A helical minibinder against an archaeal YD repeat protein

The starting design was an 85-residue minibinder that laid three helices against a YD repeat-containing protein from unclassified Theionarchaea. All structures and binding effects described here were computed, not measured.

Target sequence, possibly a single domain: MDDDAPNAGDYADYAHDSWNRLATETRHISTNTYTISYQYDVANRLTKLTYPDNMQILYSYDDLNRITEIKRYIDGMNDEILMDNVQYDTESLLTQFDYGNDLRASFSYDSRDRPLTIDVKDGETSFLDLDYTYDGNSNITQIVNGWRDTIAKVVNNRKLAP

Starting binder: GRPPEPSPEEFDEDYDEANDALLAAARRNRFNPNQIRNYFMIVLALFIALAAERDDGEEAVERLTERYQRAMEDLQEEFGFGRRR

Structure prediction before any mutation:
Amino acid sequence: MDDDAPNAGDYADYAHDSWNRLATETRHISTNTYTISYQYDVANRLTKLTYPDNMQILYSYDDLNRITEIKRYIDGMNDEILMDNVQYDTESLLTQFDYGNDLRASFSYDSRDRPLTIDVKDGETSFLDLDYTYDGNSNITQIVNGWRDTIAKVVNNRKLAP
Amino acid sequence: GRPPEPSPEEFDEDYDEANDALLAAARRNRFNPNQIRNYFMIVLALFIALAAERDDGEEAVERLTERYQRAMEDLQEEFGFGRRR
Repeated sequence: MDDDAPNAGDYADYAHDSWNRLATETRHISTNTYTISYQYDVANRLTKLTYPDNMQILYSYDDLNRITEIKRYIDGMNDEILMDNVQYDTESLLTQFDYGNDLRASFSYDSRDRPLTIDVKDGETSFLDLDYTYDGNSNITQIVNGWRDTIAKVVNNRKLAP
Repeated sequence: GRPPEPSPEEFDEDYDEANDALLAAARRNRFNPNQIRNYFMIVLALFIALAAERDDGEEAVERLTERYQRAMEDLQEEFGFGRRR
């Protein structure tokens, strides 16, 4: 069935590969077009995104279908690592990875699998250390920046109502 | 030169677009809830690191956190995050 009934303004076209997986999305905004392309492996896992400016993001996986590496394609020899050395807990929640610039992100979760802490460090030096607090409906009610405190005040003021 | 930093609005849109691209793939490939959650955590962590380098970094972290929270509420409804029996 043909499902391309665009309006006269902005619209999107979608194309699928031979296994009926989304291969491209082309957005028509005013007189411009912007295409995102998707490529997959035989296990239906996303392995490449190509953005409208031809930037390519590449994804790798372990045998449990969890991401183990993300990189930006440059020329195949000098590609930029965005994420590697990835670790997961026993529930397969992300607990740690390395950025490609010597920074390491670490994560912890509460009993409802909501993020409690996000830390970004270069060795022992903290660049960013966030602690989150939630209400019973999973609304964030406080963010504490372990090396900066101003964010917590703003979030608390905005989360005073139920 | 160095390209100009995106505006706050463009930065937030880039975050949403990264989530949308991964979510589109997740919906088509029947990824389990933890894979989808991991994707959103990865995108959030990457953008928080980018936000920390911006002039509006503290405000950007707040905006990203709010967008993440809203996205997780939508995903909980769609994919059943946090519901176990």

On helix 1, Glu17 formed a salt bridge with target Arg27, while Ala21, Leu22 and Ala25 rested on tyrosines and leucines. Helix 2 began with polar contacts, including hydrogen bonds from Asn38 to the target backbone, then ran Tyr39, Met41, Ile42, Ala45, Leu46, Ile48 and Ala49 across a hydrophobic surface. Helix 3 added packing through Thr65, Tyr68 and Gln69. Each step modified the best design so far, the incumbent.

Step 1 combined I42L and V61F. Binder Ile42 had packed against target Ile67 and Met83, while Val61 only grazed target Leu130. The variant ranked far worse and could not be placed reliably on the target. Leucine's different branching or phenylalanine's bulk may have spoiled the fit, but their effects were not separated.

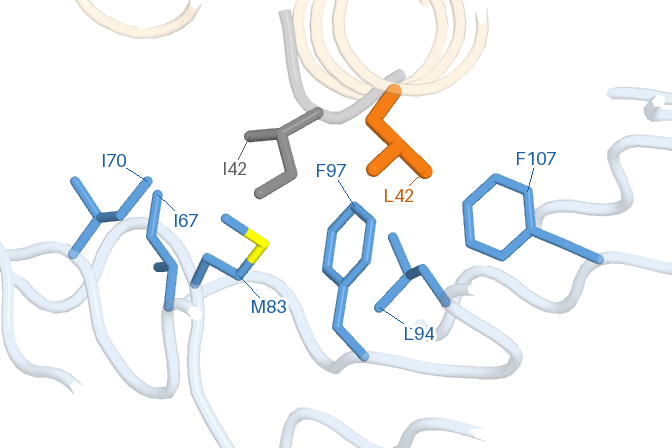
I42L, with the old side chain in gray, the new one in orange, and target residues including Ile67, Met83 and Leu94 in blue. Throughout, dashed lines are the polar contacts of just the one model drawn; the text goes by what most predictions agree on, which may be fewer bonds.

Step 2 made A45L alone. Binder Ala45 had sat against target Phe97 and Phe107, its backbone hydrogen-bonded to target Tyr99. Predicted binding was weaker, and no dependable pose emerged. The design as it then stood apparently did not accommodate the larger side chain, though there were no contacts to show why.

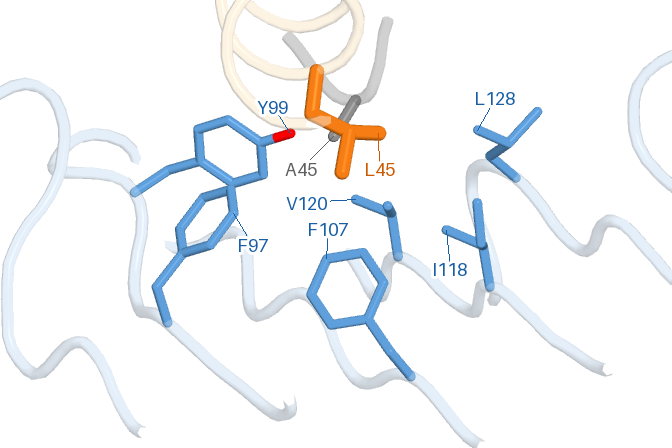
A45L among target Phe97, Tyr99, Phe107 and Ile118.

Step 3 paired N29M with A49M. In the binder's loop, Asn29 had touched target Tyr40 and Asn44 and hydrogen-bonded to the latter's backbone, while Ala49 lay against target Tyr99. The pair underperformed in silico. Met49 kept that packing without adding partners, Met29 merely brushed target Asn44, and binder Phe31 lost target Arg45. A loosened loop was a plausible cause, although either substitution could have contributed.

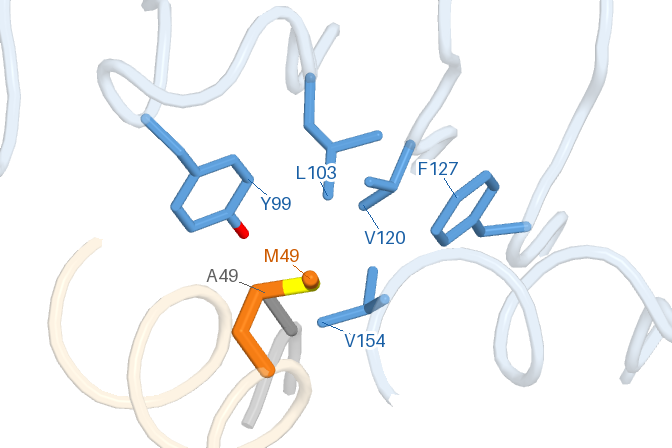
A49M near target Tyr99, Leu103 and Val120.

Step 4 introduced A25T and E58I. Binder Ala25 had rested on target Leu46, and Glu58 had scarcely reached target Arg148. The variant ranked about the same and was not kept. Thr25 touched target Tyr40 as well as Leu46, and Ile58 skimmed target Trp147, changes that may have been too peripheral to matter.

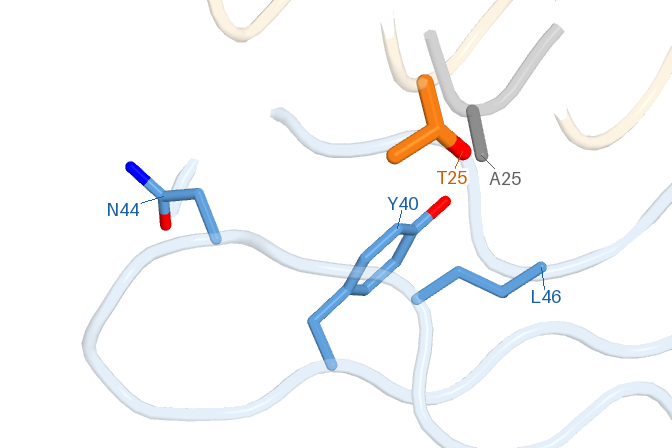
A25T beside target Tyr40, Asn44 and Leu46.

In step 5, V61L and Q69S altered helix 3, where Val61 had lightly touched target Leu130 and Gln69 had packed against target Ile140. The result ranked worse, with its placement uncertain. Serine may have been too short to preserve the packing, or leucine may have fitted less well than valine.

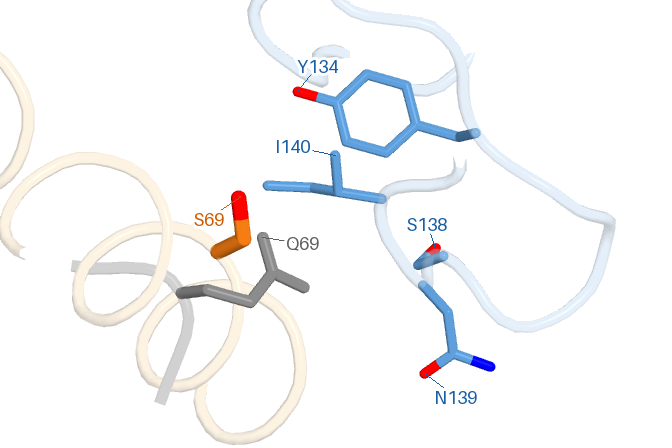
Q69S with target Ser138, Asn139 and Ile140.

Step 6 brought N29D and A45W. Binder Asn29 had engaged target Tyr40 and Asn44, and Ala45 had met the target's aromatic cluster of Phe97, Tyr99 and Phe107. Predicted binding was weaker than the incumbent's. Without a trustworthy pose, both the new loop charge and the bulky indole remained possible causes.

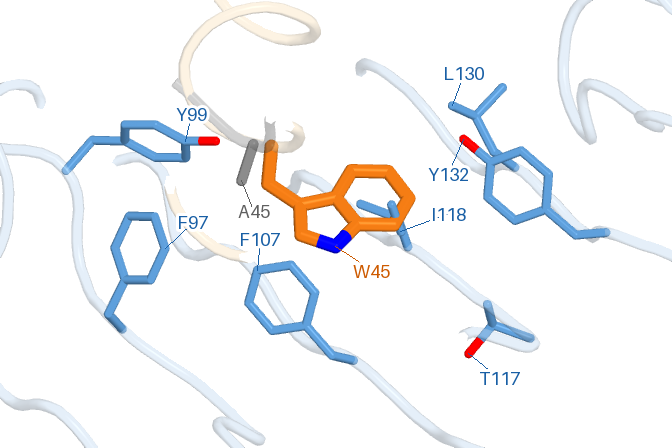
A45W, with the variant laid onto the earlier design's pose, among target Phe97, Tyr99, Phe107 and Ile118.

Step 7 was N34E, at the start of helix 2, where Asn34 had hydrogen-bonded to the backbone of target Glu91. It underperformed in silico. Glu34 found no lasting partner and the pose shifted: binder Asn29 exchanged target Asn44 for Arg21, and binder Asn38 lost target Tyr88. Glutamate's side chain cannot donate a hydrogen bond as asparagine's can, and its charge may also have been unwelcome near target Glu91.

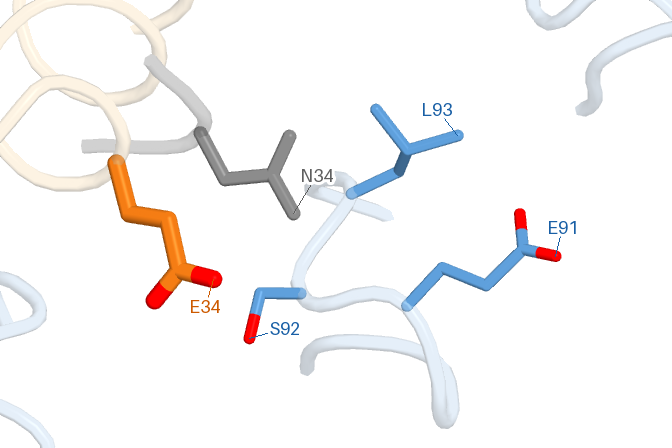
N34E next to target Glu91, Ser92 and Leu93.

Step 8 joined L22Q to E58I. Binder Leu22 had leaned on target Tyr59, whereas Glu58 had made only glancing contact with target Arg148. Predicted binding was far weaker, and no convincing complex formed. Putting a polar amide into hydrophobic packing was a reasonable suspect, since E58I had been tolerated alongside A25T, but neither substitution was tested alone.

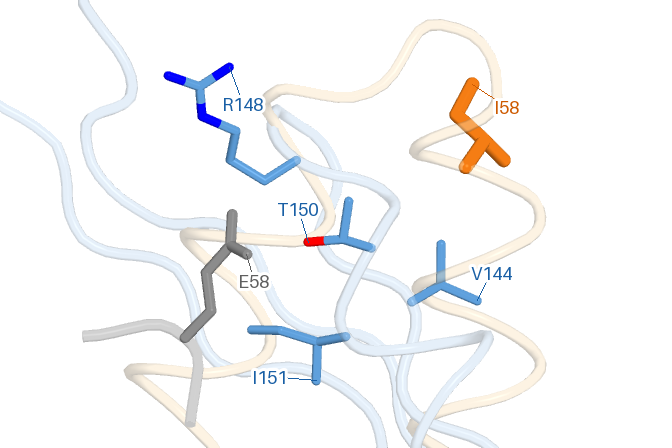
E58I, with the variant superimposed on the earlier design's pose, near target Arg148, Thr150 and Ile151.

Step 9 made V61Y and T65I. Binder Val61 had just reached target Leu130, and Thr65 had nestled among target Tyr132, Ile140 and Ile143. This variant ranked far worse and had no reliable pose. Both substitutions added volume to the same face of helix 3, so crowding was conceivable. The starting design remained the incumbent.

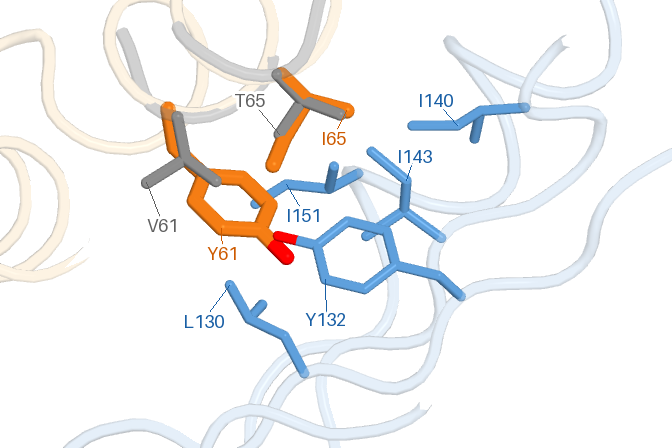
V61Y and T65I, with the variant laid onto the earlier design's pose, facing target Leu130, Tyr132, Ile140 and Ile143.

Step 10 was D14Y, on helix 1, where Asp14 had made no consistent contact with the target. It outperformed the incumbent in silico by a wide margin and took its place. Tyr14 packed against target Tyr51, Pro52, Asp53 and Met55, hydrogen-bonded to both the side chain and backbone of that aspartate, and used its own backbone to bond to target Tyr51. The ring probably supplied a broad packing surface and the hydroxyl a polar attachment, turning an idle position into an anchor. Removing a negative charge near target Asp53 may also have helped.

Elsewhere, binder Glu17 gained a hydrogen bond to target Tyr38, binder Leu50 reached target Met55, and binder Leu46 traded target Tyr99 for Ile70. Binder Asn29 and Arg37 lost their packing against target Asn44 and Leu93, respectively.

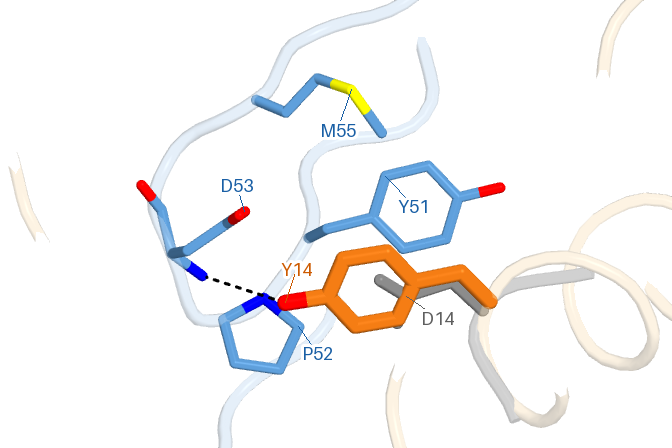
D14Y, with the old binder laid onto the new pose, beside target Tyr51, Pro52, Asp53 and Met55.

Step 11 added L46Y and A49D to the Tyr14 design. Here binder Leu46 had contacted target Ile70 and Leu82, and Ala49 had touched target Tyr99. Predicted binding was much weaker, with no well-defined pose. Burying a carboxylate beside an aromatic ring could have been costly, as could fitting a tyrosine into a leucine's place.

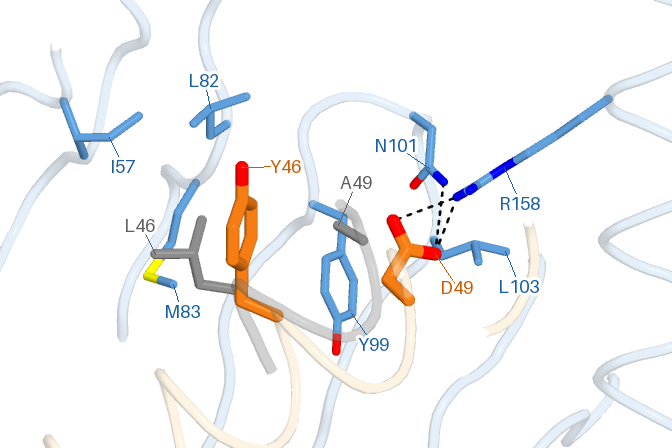
A49D and L46Y amid target Ile57, Leu82, Met83 and Tyr99.

Step 12 tested L22V alone. In the incumbent, binder Leu22 had packed against target Leu46. The variant ranked far worse. Val22 held no steady contact, and the losses spread: binder Ala21 left target Leu46, while binder Glu17 and Asn29 lost hydrogen bonds to target Tyr38 and the target Ala43 backbone, respectively. Hydrophobicity alone seemed insufficient. Valine is shorter and less comfortable in a helix, and leucine's nonpolar reach probably helped seat helix 1.

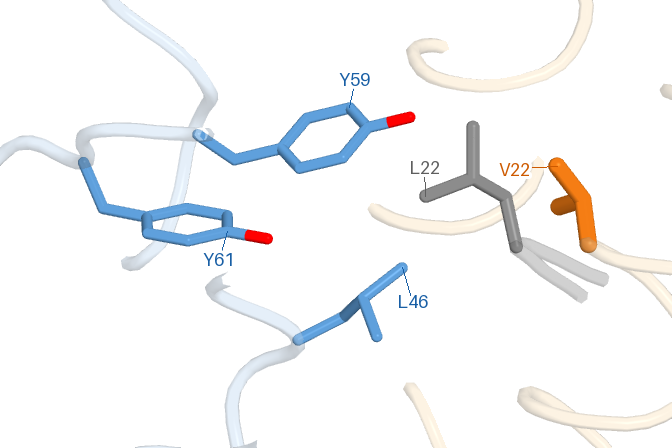
L22V opposite target Leu46, Tyr59 and Tyr61.

Step 13 combined R37K and G82S. Binder Arg37 had hydrogen-bonded to the backbone of target Asp113 and lain against target Pro115, while the backbone of binder Gly82 bonded to target Arg112. The combination underperformed in silico. Lys37 hardly met target Asp113, and Ser82 had no stable partner. Binder Leu22 gained target Ile67, but binder Tyr14 and Asn38 lost bonds to the target backbone at Asp53 and Leu94. Arginine's hydrogen-bonding geometry, glycine's flexibility or both may have been missed.

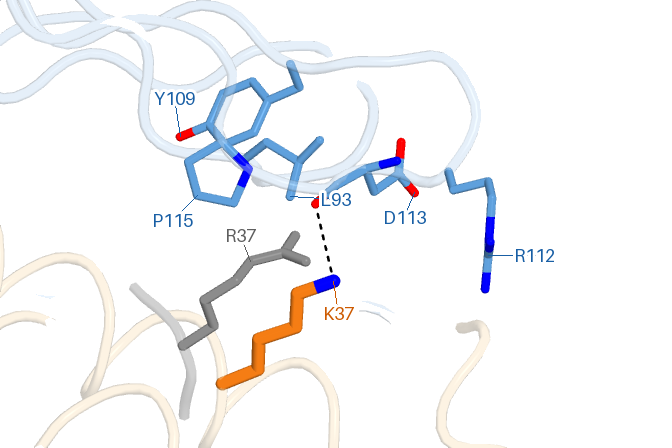
R37K near target Arg112, Asp113 and Pro115.

Step 14 paired N29R with A45L. Binder Asn29 had bonded to the target backbone at Ala43 and Asn44, and Ala45 had touched target Phe97, its backbone bonded to target Tyr99. Predicted binding was stronger, and both substitutions joined Tyr14 in the incumbent. Arg29 kept the bond to target Asn44. Leu45 retained its backbone bond and packed against target Phe97, Tyr99 and Ile118. Binder Ala25, Ile48 and Tyr68 gained contacts with target Tyr40, Leu128 and Tyr132, respectively, while binder Phe31 and Gln35 gave some up.

Fuller hydrophobic packing was an attractive explanation, but A45L alone had ranked worse in the starting design. Its effect may have depended on Tyr14 or Arg29, or the arginine may have supplied the gain.

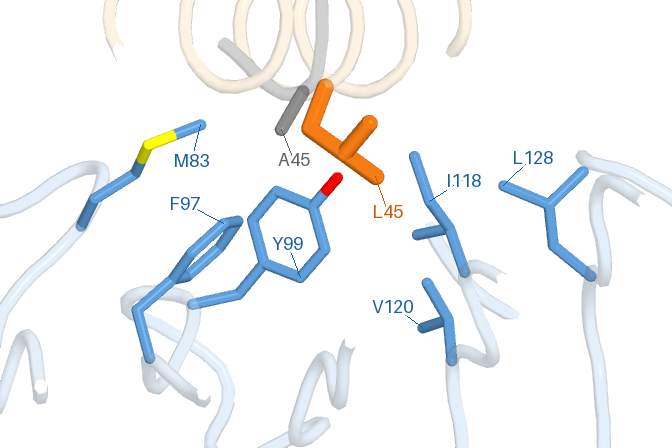
A45L surrounded by target Met83, Phe97, Tyr99 and Ile118.

Step 15 made Y14I and L45V. Binder Tyr14 had engaged target Tyr51, Pro52, Asp53 and Met55, and Leu45 had met target Phe97, Tyr99 and Ile118. The variant underperformed badly in silico and could not be positioned with confidence. Isoleucine lacks tyrosine's ring and hydroxyl, and valine lacks leucine's reach, so either site could have suffered.

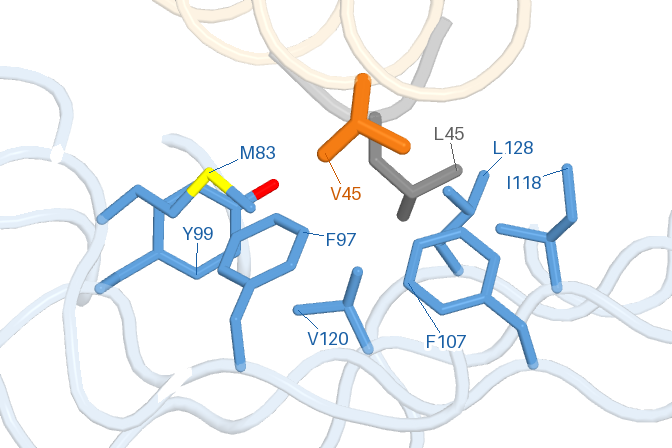
L45V among target Phe97, Tyr99, Phe107 and Ile118.

Step 16 was A49P, in helix 2, where Ala49 had rested on target Tyr99. It ranked far worse, leaving no credible pose. Proline has no backbone amide hydrogen to donate, and it probably distorted the helix that carried much of the interface.

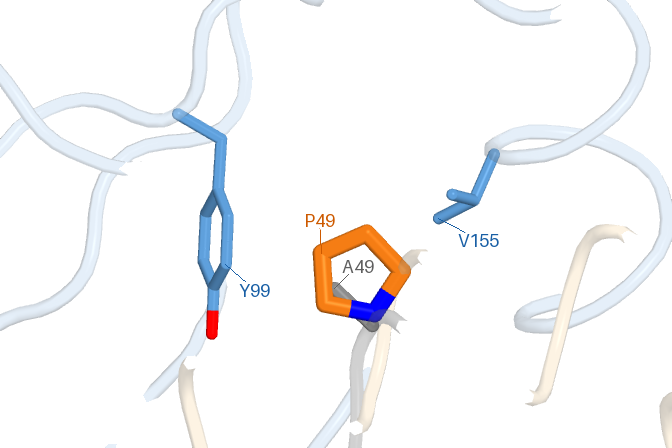
A49P with target Tyr99 and Val155.

Step 17 introduced R84E in the binder's tail, where Arg84 had lain near the similarly charged target Arg112. Predicted binding was essentially unchanged, so the incumbent stayed. Glu84 only brushed target Arg112, while binder Gln69 gained target Ile140 and binder Ala52 lost target Ile151. The tail may have been too mobile for a charge reversal to count.

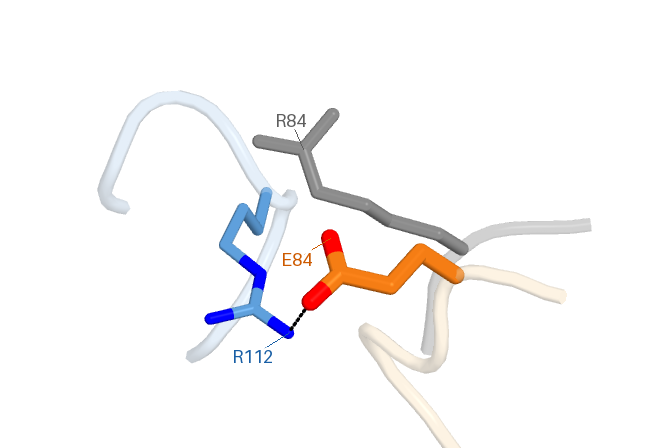
R84E beside target Arg112.

The best design overall came from step 14 and carried D14Y, N29R and A45L. It ranked far better than the start, and its interface was predicted with confidence.

Final binder: GRPPEPSPEEFDEYYDEANDALLAAARRRRFNPNQIRNYFMIVLLLFIALAAERDDGEEAVERLTERYQRAMEDLQEEFGFGRRR

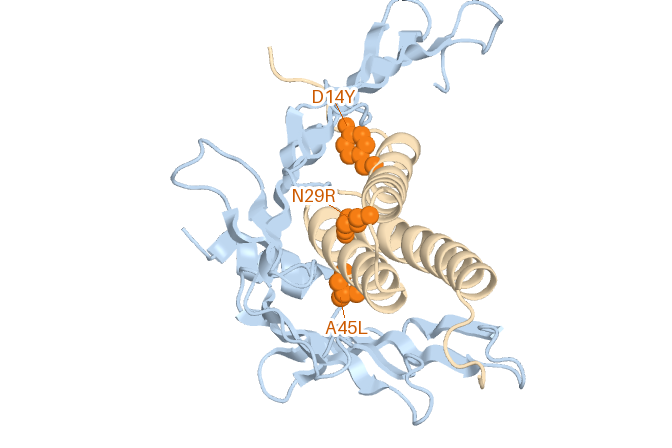
The whole final complex, with the target pale blue, the binder pale orange, and the side chains from D14Y, N29R and A45L as orange spheres.

On helix 1, the predictions most clearly favored tyrosine at binder position 14, able to pack and hydrogen-bond around target Asp53. They also preferred leucine at 22, with Glu17 pairing with target Arg27 nearby. Along helix 2 they favored a hydrophobic face of Tyr39, Met41, Ile42, Leu45, Leu46, Ile48 and a small Ala49, although leucine at 45 was supported only in company with Tyr14 and Arg29. At the edge of that face, the favored design kept asparagine at 34 and used the hydrogen-bond donors Arg29, Arg37 and Asn38 to hold the target backbone.

The predictions argued directly against valine at 22, glutamate at 34 and proline at 49. More tentatively, because the substitutions came in pairs, they disfavored polar or charged groups on the hydrophobic face, tryptophan at 45, lysine at 37 and extra bulk at 61 and 65. The changes tried at 25, 58 and 84 offered no evident predicted gain.